# Nanobody mutations against a Sediminispirochaeta response regulator receiver protein

Our starting design was a 126-residue nanobody, seated against the C-terminal strand and helix of a response regulator receiver protein from Sediminispirochaeta. All the structures and binding effects here were predicted by computation, not measured at the bench.

Target sequence: MLKVFFVDDDTSILNSFRRLLQYYRKQFDFSFFNNGNDAVASDIVPDVLITDAMMPGLSGMDLISLLKERIPGLITIILSGEVGASFPDELGIDYFLEKPCDVEDIIDILEKYEA

Starting nanobody: EVQLVESGGGLVQAGDSLRLSCTASGRTSGLGIRAWFRQAPGKEREFVSVINLNDGSTDYADSVRGRFSISADSAKNTVYLQMNSLKPEDTAVYYCAVGPRGVGRRVYTPDFYLHWGQGTQVTVSS

Computed backbone of the complex, before any changes:
Amino acid sequence: MLKVFFVDDDTSILNSFRRLLQYYRKQFDFSFFNNGNDAVASDIVPDVLITDAMMPGLSGMDLISLLKERIPGLITIILSGEVGASFPDELGIDYFLEKPCDVEDIIDILEKYEA
Amino acid sequence: EVQLVESGGGLVQAGDSLRLSCTASGRTSGLGIRAWFRQAPGKEREFVSVINLNDGSTDYADSVRGRFSISADSAKNTVYLQMNSLKPEDTAVYYCAVGPRGVGRRVYTPDFYLHWGQGTQVTVSS
Repeated sequence: MLKVFFVDDDTSILNSFRRLLQYYRKQFDFSFFNNGNDAVASDIVPDVLITDAMMPGLSGMDLISLLKERIPGLITIILSGEVGASFPDELGIDYFLEKPCDVEDIIDILEKYEA
Repeated sequence: EVQLVESGGGLVQAGDSLRLSCTASGRTSGLGIRAWFRQAPGKEREFVSVINLNDGSTDYADSVRGRFSISADSAKNTVYLQMNSLKPEDTAVYYCAVGPRGVGRRVYTPDFYLHWGQGTQVTVSS
């Protein structure tokens, strides 16, 4: 079962996704964090990181950089409200989803990596 | 549940033109990266062209740049590949693919894409 981190400092967004994604909890193992530091400190080793791009403290970019160093095969998904954002290739960001996004857009990606 | 259907392939002579179509059905919101790949017998599937439906930007493999043109009709949920000045080297099965926004060079690799069509054969005789 894929282990998925979902990180967003907006509690309202985080809680909305927690409710919507609970339908998929038999298929995927979700962990929800409202900041990057808690995600980094977790004992869980994720297969997938979904993170907001802009967060106070550790940004989504910082979070990806730190976790990718420990987990080279980590699949990374940025959620952003900004169209046309670009990111360095060396960070290893795999997907970019524009906010607002449907939970099904996330599930479509996750199912690709399900063994 | 997303399905892609290619059409427009066939047998043509070198120098001819063909227009391929790829119509998507099902839930395609958020799948704004659309691409064509091709696979010749005994070869790996290779990138041909990509369009970003959100901003209209396009890119092409060097081997087809200037001869092929990708476009879209949002009302029909269809992308097209106009192939001009066809060469025998263009003979392949052509596949359309869809994905979400990618980062950097990810969109040029088959592994990025989430859904694929069945393919349509293009054969260019000399």

Numbering runs sequentially along each chain, without an antibody scheme. CDR3 supplied most of the interface. Its Arg101 paired backbone to backbone with the target's strand at Phe96. Binder Pro100 and Phe112 lay against target Tyr95, binder Val103 against target Phe87 and Ile93, and binder Arg106 formed a salt bridge with target Asp94. On the target's helix, the binder's Leu114 provided packing, while Arg27 reached from CDR1 to an acidic patch. Each design was made from, and compared with, the best so far, which I call the reference.

1. Here was the call for Phe112Trp, in CDR3: predicted binding was sharply down. The phenylalanine had rested against target Tyr95 and hydrogen-bonded to it through its backbone. With tryptophan, the nanobody could not be placed reliably. The larger ring may not have fitted, even though it was still aromatic.

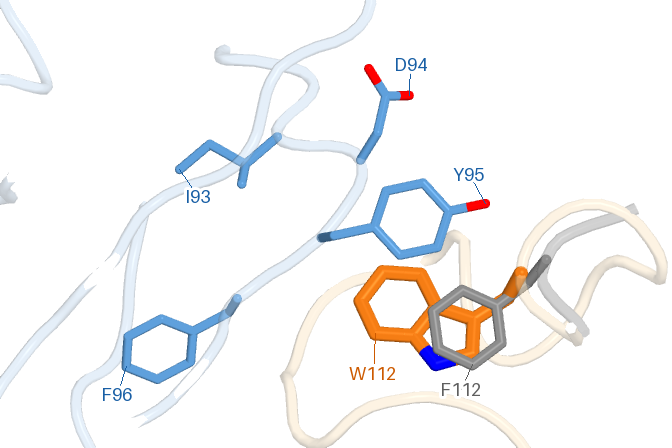
Phe112Trp, with the old side chain in gray, the new one in orange, and target Ile93, Asp94, Tyr95 and Phe96 in blue. The close-ups each come from a single predicted structure, whose polar contacts are dashed; a bond that most other predictions lack is treated as absent in the text.

2. When Ser29Thr, Gly104Leu and Phe112Val were modeled together, the complex was destabilized. Ser29 in CDR1 had only grazed target Asp102 and Asp105, and Gly104 in CDR3 had grazed target Asp89. No dependable arrangement emerged. Valine may have been too short to cover target Tyr95, but its effect could not be separated from the others.

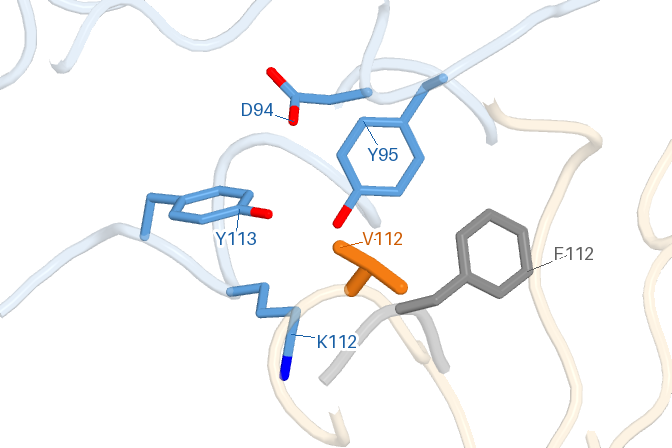
Phe112Val beside target Asp94, Tyr95, Lys112 and Tyr113.

3. For predicted binding, Arg101Tyr in CDR3 was very harmful. Arginine had lain against target Phe96 as well as pairing with its backbone, and the variant's position was uncertain. Tyrosine offers the same backbone groups, so the side chain presumably mattered: a flexible cation may have suited this acidic target better than a rigid ring.

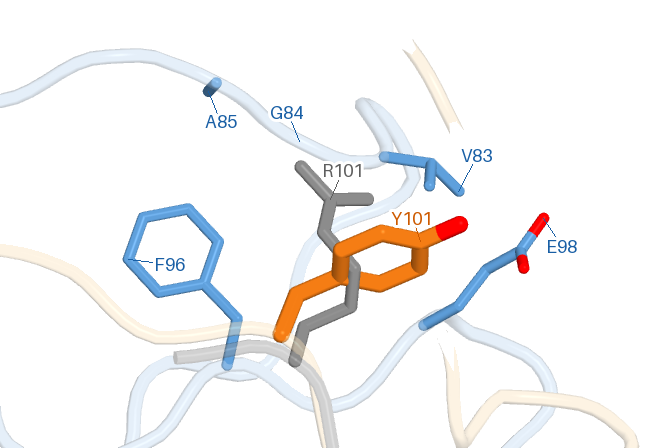
Arg101Tyr with target Val83, Gly84, Ala85, Phe96 and Glu98.

4. The Gly99Ala variant's computed grip was tighter than before. Neither residue at this CDR3 position kept steady contact with the target, but binder Leu114 gained packing against target Tyr95. Alanine restricts the backbone more than glycine does, so it may have steadied the loop. This design became the reference.

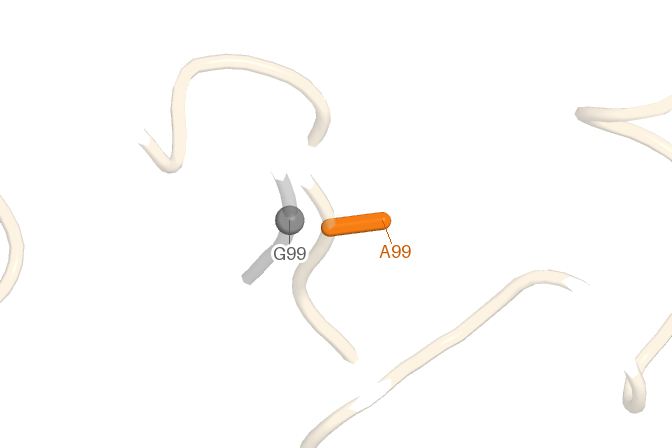
Gly99Ala, with no target residue near enough to draw.

5. The call for Pro100Ile, next door, was a steep fall in predicted binding. In the reference, proline nestled against target Tyr95, Leu97 and Ile109. Isoleucine was hydrophobic too, yet gave no trustworthy placement. I would infer that proline's compact shape or its constraint on the backbone mattered.

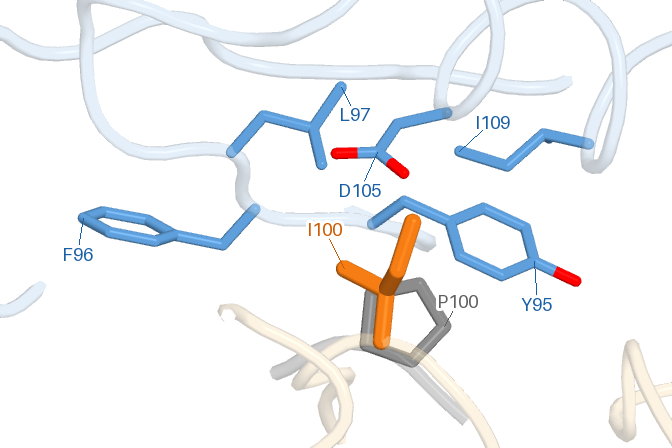
Pro100Ile among target Tyr95, Phe96, Leu97, Asp105 and Ile109.

6. When Arg27Tyr was modeled, the complex was greatly destabilized. This CDR1 arginine had formed salt bridges with target Asp105 and Asp108, and had both leaned on target Glu104 and hydrogen-bonded to its backbone. The variant found no clear seat, plausibly because neutral tyrosine could not complement those carboxylates.

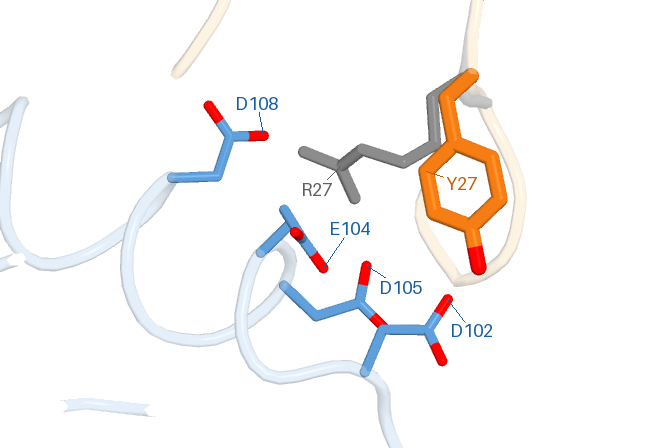
Arg27Tyr laid onto the reference pose, near target Asp102, Glu104, Asp105 and Asp108.

7. For predicted binding, combining Arg27His, Gly104Tyr and His115Lys was very harmful. The mutations replaced the salt-bridging arginine, the glycine bordering target Asp89, and a CDR3 histidine that touched and hydrogen-bonded to target Asp108. The new contacts could not be established. Lysine's added charge did not rescue the combination, though no single mutation could be blamed.

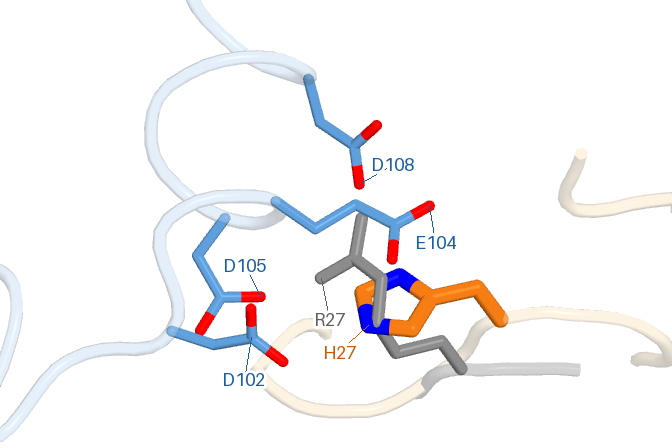
Arg27His with target Asp102, Glu104, Asp105 and Asp108.

8. With Arg27Ser, Pro100Asp and Leu114Phe, the computed grip was far looser than before. Leucine had fitted against target Tyr95, Asp108, Ile109 and Lys112, and the variant had no reliable binding geometry. A bulkier ring there, a carboxylate in proline's hydrophobic site, and the removal of arginine's charge could each have contributed.

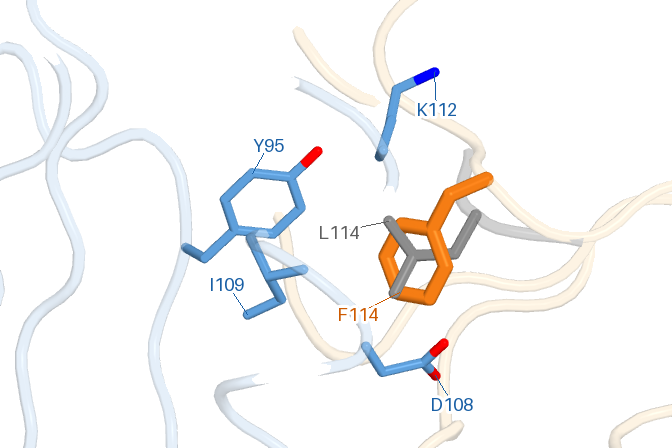
Leu114Phe laid onto the reference pose, beside target Tyr95, Asp108, Ile109 and Lys112.

9. Here was the call for Arg27Gln: predicted binding was far down. Glutamine can donate hydrogen bonds, but it could not replace the salt bridges to target Asp105 and Asp108, and the placement became uncertain. Together with the other replacements here, this suggested a need for arginine's charge and reach.

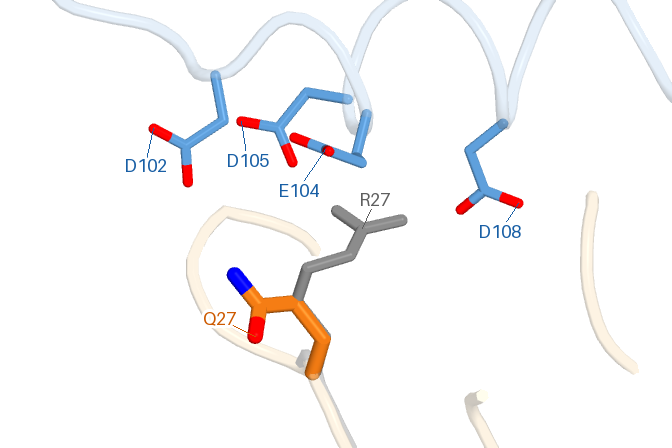
Arg27Gln laid onto the reference pose, near target Asp102, Glu104, Asp105 and Asp108.

10. When Leu31Tyr and Gly32Lys in CDR1 were modeled with Arg105Ser in CDR3, the complex was stabilized. Leucine had only brushed target Asp108, whereas tyrosine, with its hydroxyl, could reach a hydrogen bond and made one. Binder position 32 still had no steady contact, and position 105 still skimmed target Asp89. Binder Arg27 gained packing with target Asp102, as did binder Val103 with target Asp89. Meanwhile, binder Pro100 lost its packing with target Ile109, and binder Tyr113 its backbone hydrogen bond to target Lys112. The tyrosine was a plausible contributor, but all three mutations entered the new reference together.

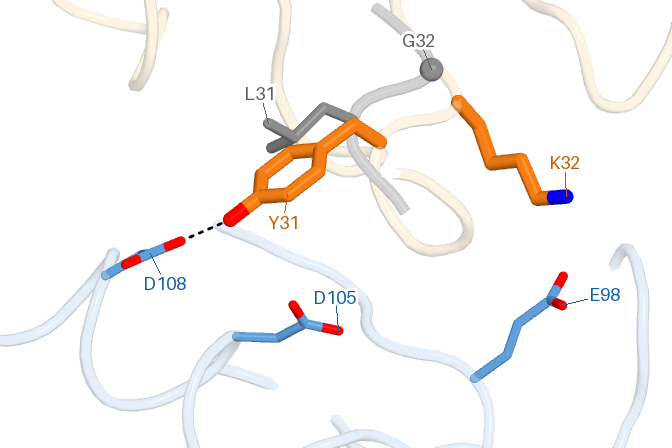
Leu31Tyr and Gly32Lys with target Glu98, Asp105 and Asp108.

11. For predicted binding, Pro100Tyr was very harmful. Proline had still been tucked against target Tyr95 and Leu97, and tyrosine left the complex without a well-defined arrangement. As with isoleucine and aspartate, the replacement probably disturbed a close fit or the loop's shape.

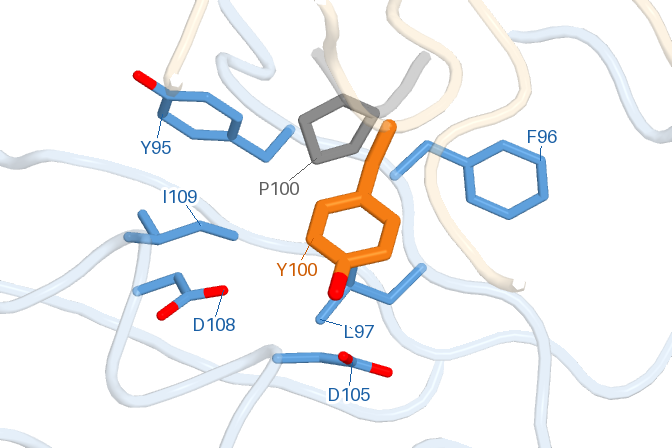
Pro100Tyr amid target residues including Tyr95, Phe96, Leu97 and Ile109.

12. The variant carrying Arg101Phe, Gly102Asn and Gly104Arg had a much looser computed grip. In the reference, binder Arg101 held target Phe96 and hydrogen-bonded to the backbone of target Ala85. Binder Gly102 skimmed the target strand, and the backbone of binder Gly104 bonded to target Asp89. No credible placement remained. The ring at 101 recalled Arg101Tyr, although either glycine replacement might also have hurt.

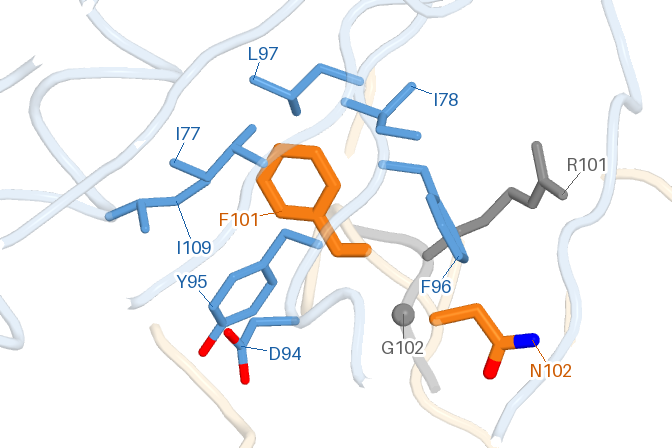
Arg101Phe and Gly102Asn laid onto the reference pose, with target residues including Asp94, Tyr95, Phe96 and Leu97.

13. The call for Gly102Trp was a steep rise in predicted binding. Glycine had lightly touched target Asp94, Tyr95 and Phe96, and tryptophan merely brushed Phe96, so its own contacts did not explain the gain. Around it, binder Val103 gained packing with target Tyr95, the backbone of binder Ser105 hydrogen-bonded to target Asp89, and binder Arg106 bonded to the backbone of target Asp94. The binder gave up Arg101's bond to target Ala85, along with Val103's packing and Gly104's bond at target Asp89. Tryptophan may have settled CDR3 into a more favorable shape. This design became the reference.

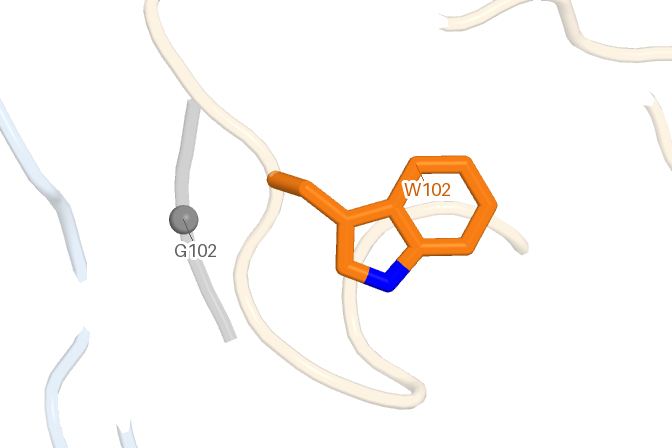
Gly102Trp, with the old binder laid onto the new pose and no target residue near enough to draw.

14. When Trp102Arg was modeled, the complex was strongly destabilized. Arginine also just brushed target Phe96, but the contacts that binder Val103, Ser105 and Arg106 had gained with tryptophan vanished. A salt bridge from binder Arg106 to target Asp94 and packing of binder Leu114 against target Lys112 did not compensate. This supported the idea that tryptophan shaped the loop in a way that length alone could not.

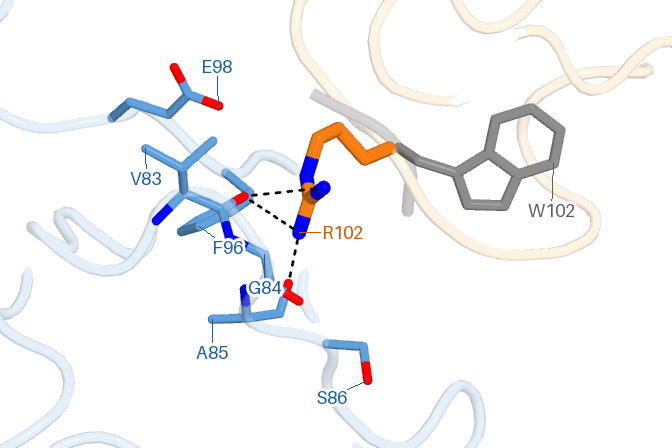
Trp102Arg with target Val83 through Ser86, Phe96 and Glu98.

15. For predicted binding, Tyr31Leu, Asn54Ser and Phe112Met together were very harmful. Leucine lost the hydrogen bond to target Asp108, while position 54 in CDR2 traded a faint contact with target Val83 for one with Glu98. Methionine lay against target Asp94 and Tyr95 but lacked the backbone hydrogen bond to Tyr95. Binder Arg101 lost a salt bridge with target Glu98, Val103 its packing with target Tyr95, and Arg106 its bond to the backbone of target Asp94. These scattered losses apparently outweighed the contacts gained by binder Pro100, Arg101 and Trp102.

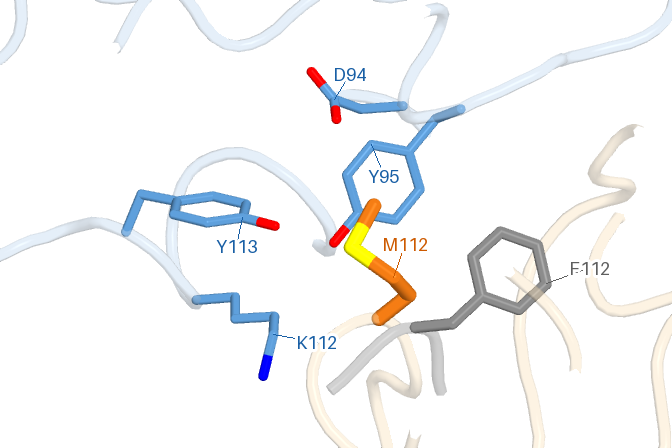
Phe112Met beside target Asp94, Tyr95, Lys112 and Tyr113.

The best overall was design 13, which carried Leu31Tyr, Gly32Lys, Gly99Ala, Gly102Trp and Arg105Ser. Its interface was modeled with confidence, and it was predicted to bind far better than the start.

Final nanobody: EVQLVESGGGLVQAGDSLRLSCTASGRTSGYKIRAWFRQAPGKEREFVSVINLNDGSTDYADSVRGRFSISADSAKNTVYLQMNSLKPEDTAVYYCAVAPRWVGSRVYTPDFYLHWGQGTQVTVSS

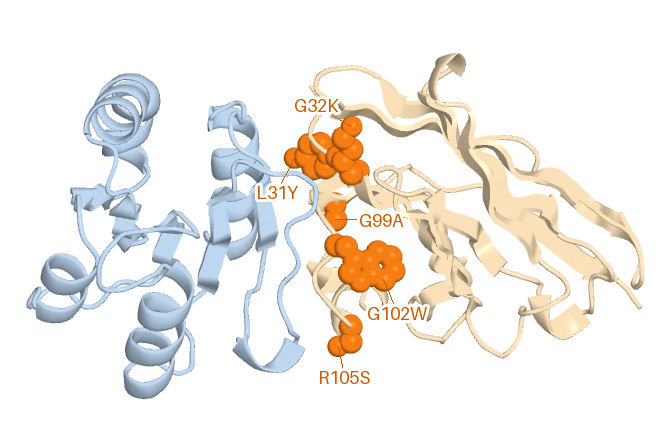
The final complex, with the target in pale blue, the binder in pale orange and the side chains that differ from the start as orange spheres.

So what did this target want from a binder? At its acidic helix, the predictions favored a long cation, binder Arg27, accompanied by hydrogen-bonding Tyr31 and His115, though neither of those was tested alone. Along its strand, they favored the binder's compact Pro100, flexible and charged Arg101, and aromatic Phe112, with Val103 and Leu114 supplying hydrophobic packing and Ser105 and Arg106 adding hydrogen bonds. They also favored Ala99 and Trp102, probably for shaping CDR3. The changes to avoid, by these predictions, were neutral residues at binder position 27, replacement of Pro100, aromatic rings at 101, arginine at 102, and a larger ring at 112.